The target is a PIN domain-containing protein from Nitrospirota, possibly just one domain of it.

Target sequence: MPASAKASWPPISRIRKRKKPMKMLILDSYALLCLFDKKRKAEKDAVMKYLEDAGRGKIKLYISKINEGEVFYKLYKYFGEEIATGFRADLKRGMFPLHVVSVNDKRVDDASVIKAKYPVSYADAFCIELAKDMNLPVVTGDPEFASVRELITVQPLVD

Starting nanobody, numbered sequentially along the chain: QVQLQESGGGLVQPGGSLRLSCAASGFDISDVIMRWYRQAPGEEREFVAFISFIGDRTNYADSVKGRFTISRDNGKNTLYLQMNSLKPEDTAVYFCVAMLGFGDSSWGQGTQVTVSS

A model of the two together, with the target as the first chain:
């Protein structure tokens, strides 16, 4: 049942204790938007795999609230309000296995320094700041992140 | 090459039922958001329903909620719209739409539904 495998997340296991540290990764808006673009089939499949693994509790996925907002307004603009609000509702209900990290004054201050030093968008600077702060890799296919490989670990969506 | 081909329209009495089909080729309907739109004469296209590949989420315009059901058969690569309790205001050309990407959608030719006594 390929649609149900892509569209549903397994129930949370009754066994909550884990012996090994869970792999933790940050997604940017590029990664999530691949889900909605047929032209990026290989990257879409990679993101779906990460989401499936997160839904099974094998990994944890994070995104900056700024990048969640980018996904929201792109979905709203191109797919309409119902799709965008549905996506955001799924995040709030935990049906989408992705943890949204809030933005405080310190994150803004730190992201602005990154924006000043690197040729990245302001929104990407928040993703980079989060990755630096949490010491976690960013999984993306956005070529803009090549400029910050000295600062953070960037993992491609596809080889 | 992406193609969408609707069928199942026709003339029906008020209170009647029709089932629309949309055969897709050139892509897998399980990978994209699929929609039905309709357009009555002299009016703008109106959203009817969508089905998403994420969670098999569905949504309906208020005017059709409870009467229409969107579904798909991934094995046949076909989208459906079951229309029950049809009313004269449901008279329109119905379009199948595939949301292939940002600014990238594919529309079928449409199928006429006429609800008349």
């Amino acid at each position: 049942m390929p649609a149900s495998a892509k569209a549903s997340w397994p129930p949370i296991s009754r066994i909550r204790k884990r012996k090994k540290p869970m792999k933790m990764l940050i997604l940017d808006s590029y990664a999530l938007l691949c889900l909605f673009d047929k032209k990026r089939k290989a990257e879409k499949d990679a993101v779906m795999k990460y989401l499936e693994d997160a839904g099974r509790g094998k990994i944890k996925l994070y995104i900056s609230k700024i990048n969640e907002g980018e996904v929201f307004y792109k979905l709203y603009k191109y797919f309409g309000e119902e799709i965008a609000t549905g996506f955001r509702a799924d995040l709030k209900r935990g049906m989408f296995p992705l943890h949204v990290v809030s933005v405080n004054d310190k994150r803004v201050d730190d992201a602005s320094v990154i924006k000043a030093k690197y040729p990245v968008s302001y929104a990407d600077a928040f993703c980079i700041e989060l990755a630096k702060d949490m010491n976690l890799p960013v999984v993306t296919g956005d070529p803009e992140f090549a400029s910050v490989r000295e600062l953070i670990t960037v993992q491609p969506l596809v080889d | 090459q992406v193609q969408l081909q609707e069928s199942g329209g026709g003339l029906v009495q008020p209170g009647g039922s029709l089932r629309l089909s949309c055969a897709a080729s050139g892509f897998d309907i399980s990978d994209v958001i699929m929609r039905w739109y309709r357009q009555a004469p002299g009016e703008e296209r109106e959203f009817v329903a969508f089905i998403s590949f994420i969670g098999d989420r569905t949504n309906y315009a208020d005017s059709v909620k409870g009467r229409f059901t969107i579904s798909r058969d991934n094995g046949k690569n076909t989208l459906y719209l079951q229309m029950n309790s049809l009313k004269p205001e449901d008279t329109a050309v119905y379009f199948c739409v595939a949301m292939l990407g940002f600014g990238d959608s594919s529309w079928g030719q449409g199928t006429q539904v006429t609800v008349s006594s």

All the structures and binding outcomes here are computed, and none has been measured.

## Candidate 1: position 54

Changing I to R at position 54, in CDR2, is predicted to weaken affinity. I54 rests against the target's F36 and F96, while with arginine the model cannot place the binder reliably. A charged side chain probably suits this aromatic patch poorly.

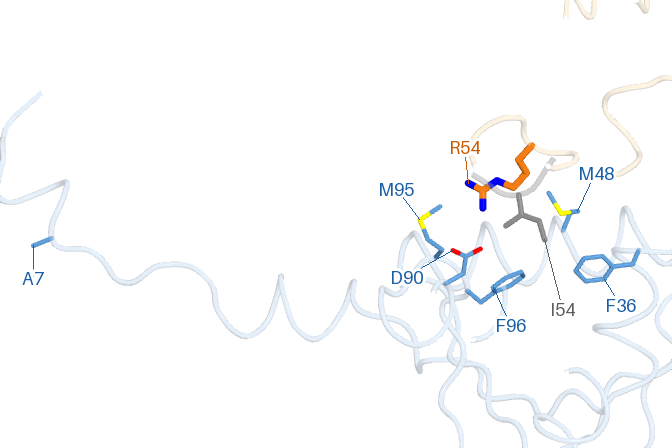
I to R at position 54 near target F36, D90 and F96, with the old side chain gray, the new one orange and target residues blue. Only one of the repeated predictions is pictured each time, with dashes for its possible hydrogen bonds; the text follows the consensus of the predictions, so the two can differ.

## Candidate 2: positions 27 and 104

With F to Y at position 27 and D to I at position 104, the modelled complex forms less readily. F27 lies against the target's K38, and D104 only grazes its K39. The new version has no dependable pose, and neither edit can be singled out.

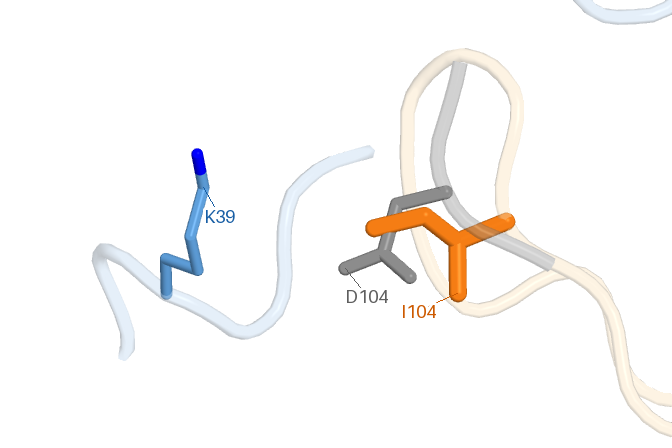
D to I at position 104, beside target K39.

## Candidate 3: position 55

The mutant with G to L at position 55 should bind more avidly than the working design. Glycine makes a backbone hydrogen bond with the target's A7. Leucine instead nestles against target D90, M95 and F96, and the added nonpolar contact plausibly outweighs the lost bond. This becomes the working design.

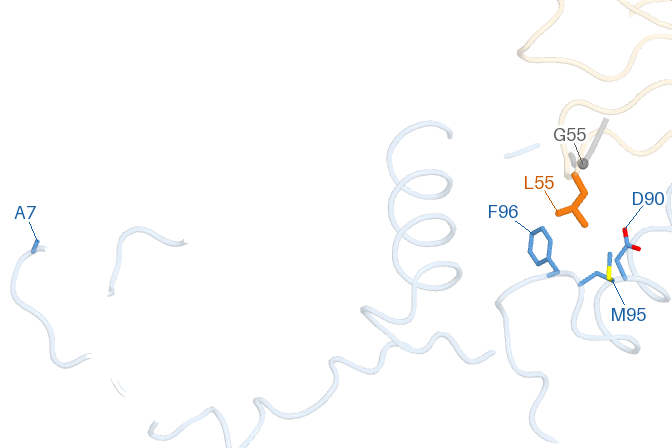
G to L at position 55, with target A7, D90, M95 and F96.

## Candidate 4: positions 33 and 55

Combining I to K at position 33 with L to M at position 55 sharply weakens predicted affinity. I33 sits among the target's F36, F79 and I83, and L55 meets its D90, M95 and F96. No trustworthy pose remains. Burying a lysine in such greasy surroundings could be costly, though the methionine may contribute too.

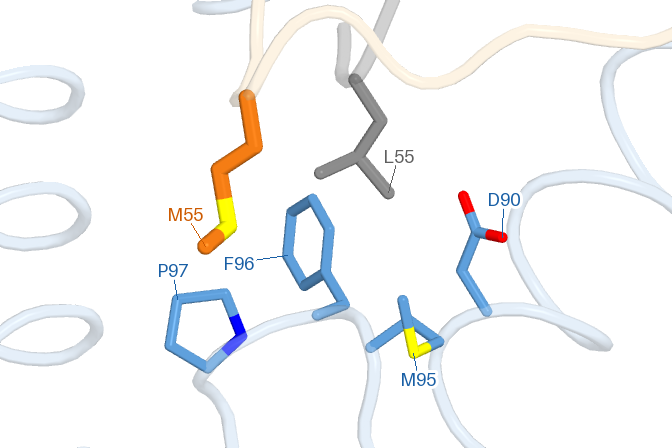
L to M at position 55, with target D90, M95, F96 and P97.

## Candidate 5: position 102

After an edit of F to V at position 102, in CDR3, the computed complex forms far less readily. F102 is surrounded by the target's L33, F36, D37, K74, L75, Y78 and F79. With valine the binder's placement becomes uncertain, probably because so short a side chain cannot fill this largely hydrophobic pocket.

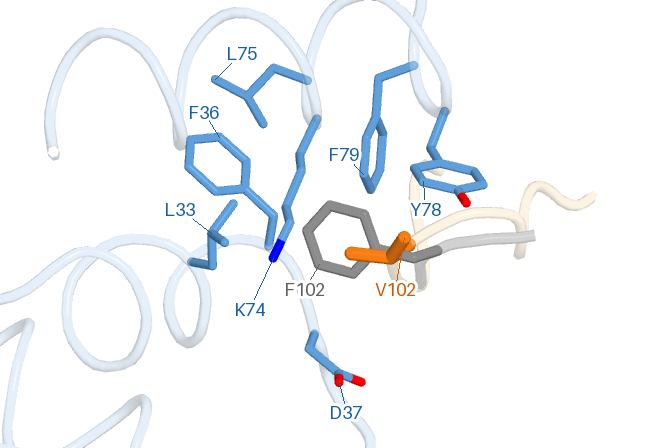
F to V at position 102, among target L33, F36, L75, Y78 and F79.

## Candidate 6: positions 57 and 100

The mutant with R to Y at position 57 and L to I at position 100 is expected to bind much less avidly. R57 forms a salt bridge with the target's D90, and L100 makes a backbone hydrogen bond with its K38. The model finds no convincing replacement pose. Tyrosine cannot keep the salt bridge, but either edit could be responsible.

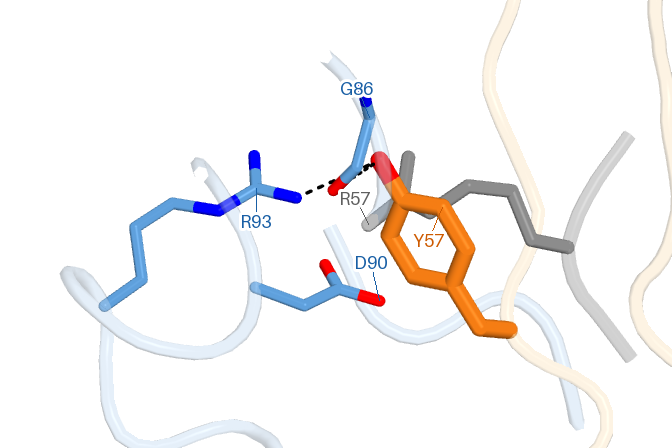
R to Y at position 57, with target G86, D90 and R93.

## Candidate 7: position 50

Changing F to D at position 50 improves predicted affinity. Phenylalanine presses on the target's E82 and I83, whereas aspartate just brushes I83. Elsewhere, binder D31, R57 and N59 gain contact with target K44, G86 and E82 respectively, while binder F53 leaves K44. Removing the ring may let the binder settle differently, though the contacts don't explain why an acid suits this spot. The edit is carried forward.

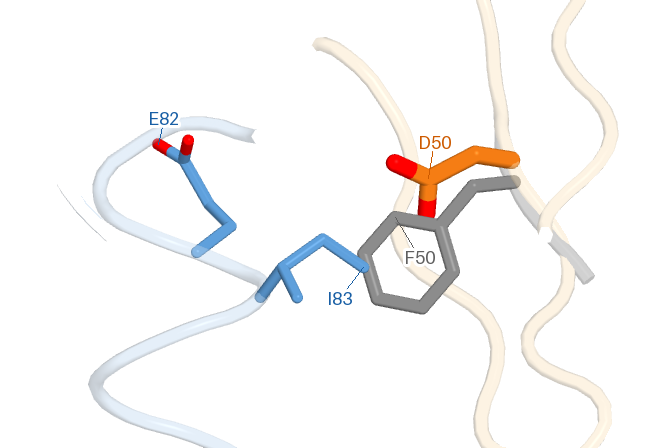
F to D at position 50, with target E82 and I83.

## Candidate 8: position 50

With D to V at position 50, the modelled complex forms less readily. Valine makes fuller contact with the target's I83, and binder R35 gains a salt bridge with target E82, but binder D31 ends up near the like-charged target D45. These shifts offer no clear explanation, and D50 stays.

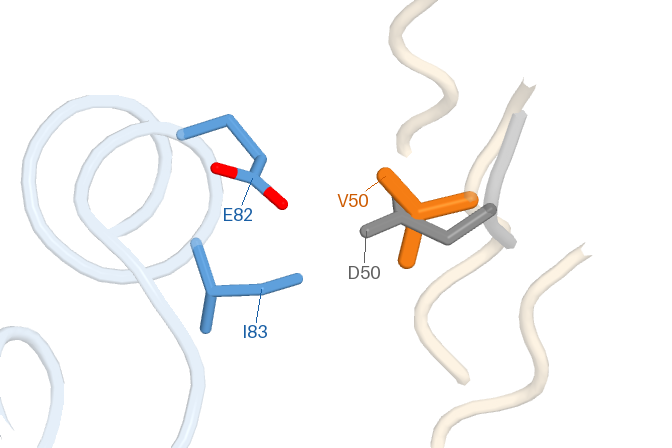
D to V at position 50, with target E82 and I83.

## Candidate 9: position 101

The mutant with G to F at position 101 should bind far less avidly than the working design. Glycine skims the target's F36, D37 and F79, and phenylalanine leaves the binder without a reliable pose. There may be too little room here, or the loop may need glycine's backbone freedom.

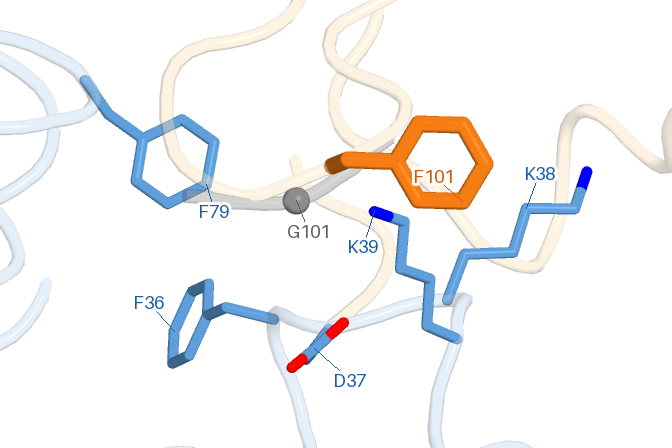
G to F at position 101, near target F36, D37 and F79.

## Candidate 10: position 54

Changing I to W at position 54 is predicted to improve affinity. Tryptophan keeps isoleucine's contacts with the target's F36, F87 and F96, and also reaches target D90 and hydrogen bonds to it. Unlike arginine, it offers a broad aromatic face along with an uncharged donor, which seems to suit a hydrophobic patch edged by an acid. W54 joins the working design.

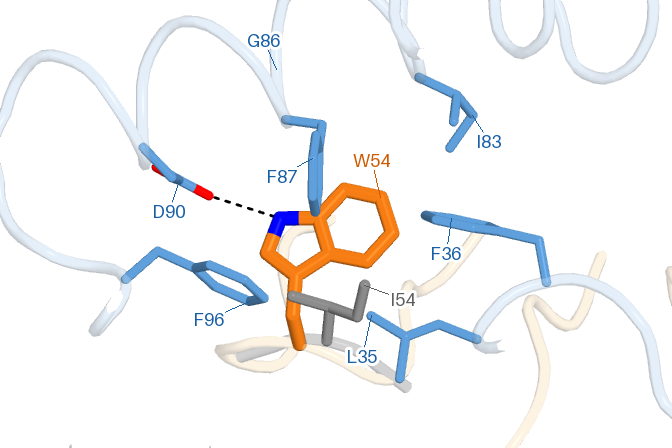
I to W at position 54, with target F36, F87, D90 and F96.

## Candidate 11: positions 26 and 28

With G to A at position 26 and D to G at position 28, both in CDR1, the computed complex forms more readily. A faint touch on the target's K38 passes from position 26 to 28. Binder D31 gains a salt bridge with K38, V32 takes over from F27 in leaning on that lysine, and D50 closes on target I83. The benefit may come from a reshaped loop, and neither edit can be credited alone. Both are carried forward.

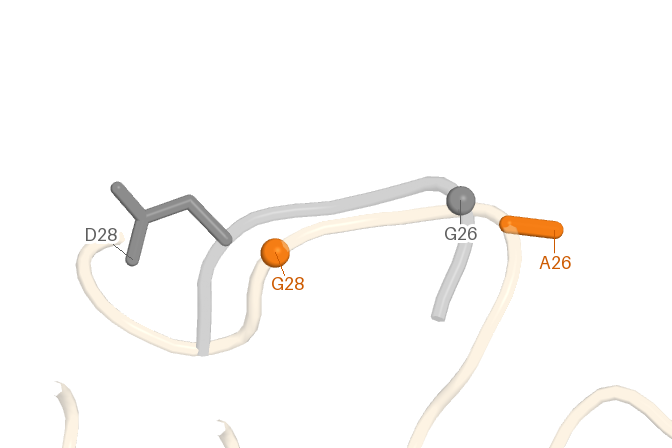
G to A at position 26 and D to G at position 28, with no target residue near enough to draw.

## Candidate 12: positions 31 and 57

The mutant with D to Q at position 31 and R to Y at position 57 should bind much less avidly. Q31 keeps a backbone hydrogen bond to the target's K44 but loses the salt bridge with K38. Y57 still touches target G86, but gives up the hydrogen bond to its backbone and the salt bridge with D90. The lost charge pairs probably outweigh any relief from like charges at target D45 and R93, though the two edits can't be separated.

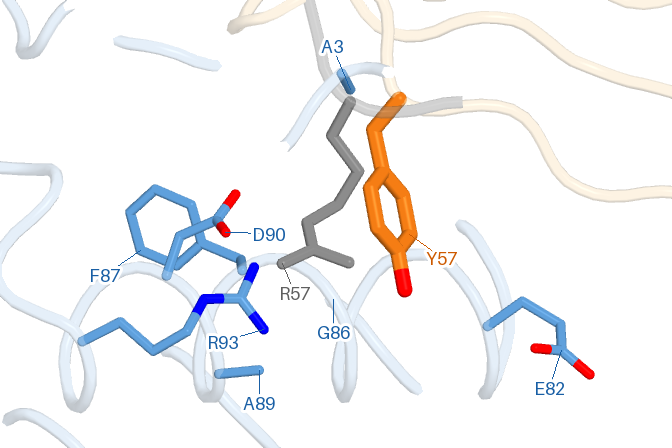
R to Y at position 57, with target G86, D90 and R93.

## Candidate 13: positions 53 and 54

Pairing F to P at position 53 with W to I at position 54 greatly weakens predicted affinity. F53 touches the target's W9, L35 and F36, but proline keeps only F36. Isoleucine picks up target L35 while losing W9 and the hydrogen bond to D90. Candidate 10 already favors tryptophan here, so its removal likely accounts for some of the drop, and proline's share is unknown.

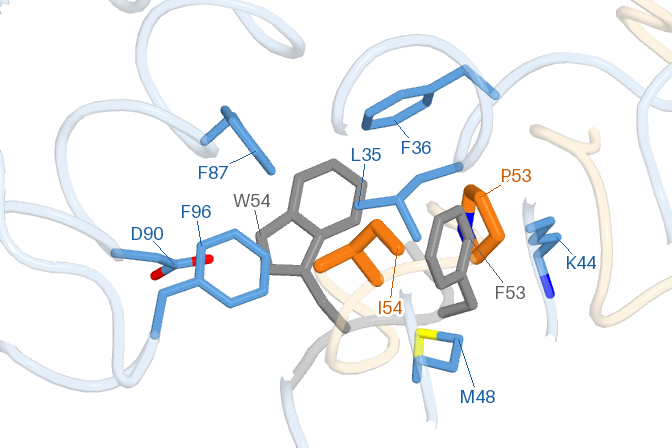
F to P at position 53 and W to I at position 54, with target L35, F36, F87, D90 and F96.

## Candidate 14: position 53

After an edit of F to Y at position 53, the modelled complex forms far less readily. Tyrosine hydrogen bonds to the backbone of the target's L35 and meets its M48, but abandons phenylalanine's snug fit against W9, L35 and F36. Binder W54 also loses target W9. The hydroxyl appears to pull the ring out of position, at a cost the new bond doesn't repay.

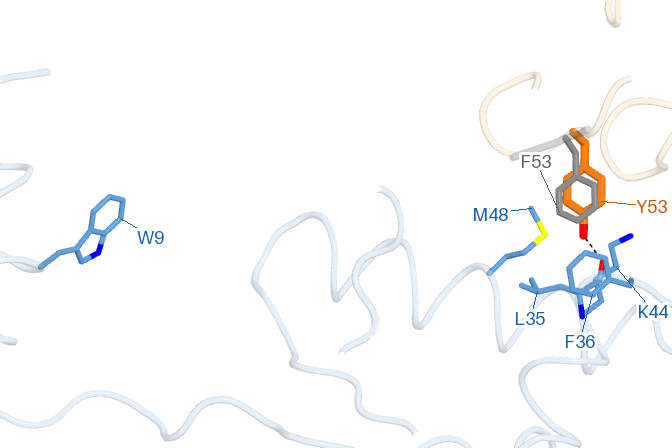
F to Y at position 53, with target W9, L35, F36 and M48.

## Candidate 15: position 101

The mutant with G to K at position 101 is expected to bind less avidly. Where glycine lightly touches the target's F36, D37 and F79, lysine lies along D37 and K39, and the binder's F102 loses D37. As with phenylalanine, adding a side chain may disturb the loop that seats F102.

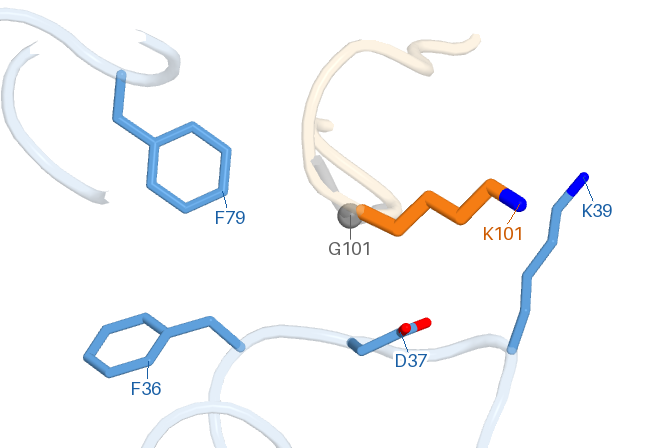
G to K at position 101, with target F36, D37, K39 and F79.

## Candidate 16: position 50

Changing D to G at position 50 weakens predicted affinity. Aspartate now rests on the target's I83, while glycine makes no lasting contact, and binder F53 slips off target W9. Smallness alone is evidently not enough, and why aspartate beats phenylalanine, valine and glycine remains unclear.

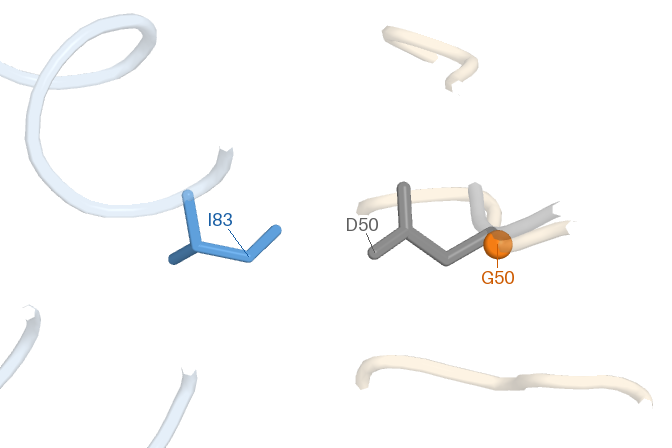
D to G at position 50, beside target I83.

## Candidate 17: position 27

With F to H at position 27, the computed complex forms about as readily. Both rings only graze the target's K38, so little seems to be at stake. The working design keeps F27.

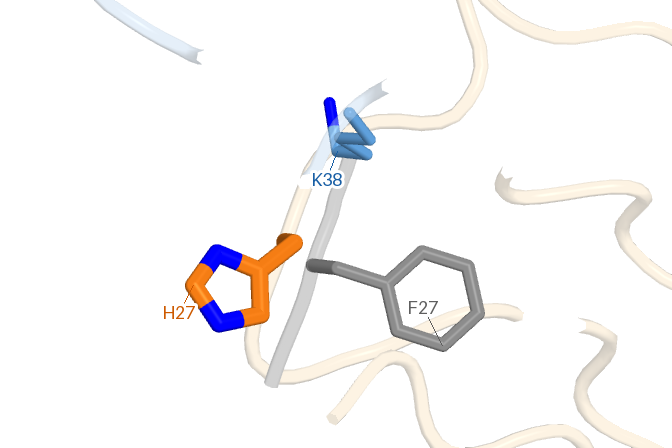
F to H at position 27, beside target K38.

## What this target wants

The best design overall is candidate 11, predicted to bind far better than the start, with a confidently modelled interface. It carries G to A at position 26, D to G at 28, F to D at 50, I to W at 54 and G to L at 55.

Final sequence: QVQLQESGGGLVQPGGSLRLSCAASAFGISDVIMRWYRQAPGEEREFVADISFWLDRTNYADSVKGRFTISRDNGKNTLYLQMNSLKPEDTAVYFCVAMLGFGDSSWGQGTQVTVSS

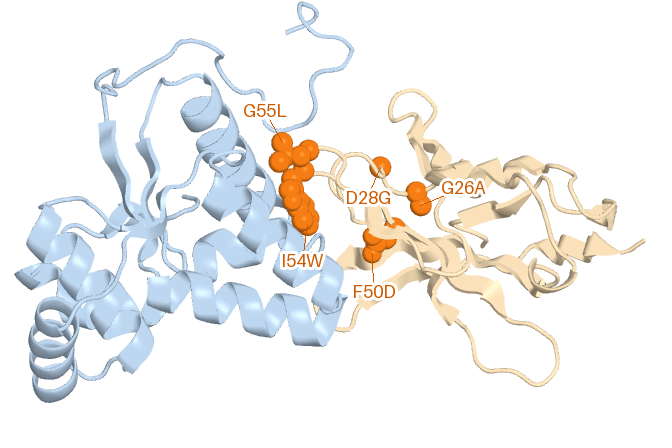
The whole final complex, with the target pale blue, the binder pale orange and side chains that differ from the start as orange spheres.

The predictions favor a hydrophobic core around the target's F36. Binder F102 fills the neighboring pocket, F53 lies against target W9 and L35, and W54 covers target F87 and F96 while hydrogen bonding to D90. Leucine at binder position 55 extends this surface to target M95, and I33 rests on target F79 and I83, though position 33 is never edited alone.

Around that core, the modelled interface pairs binder D31 with target K38 and binder R57 with target D90, although these too are only edited alongside other positions. Aspartate is the preferred residue tried at binder position 50, and glycine at 101.

The predictions argue against arginine at binder position 54, a hydroxyl on the ring at 53, a small side chain at 102 and added bulk at 101. An extra hydrogen bond or a closer contact appears to help only when the surrounding fit survives.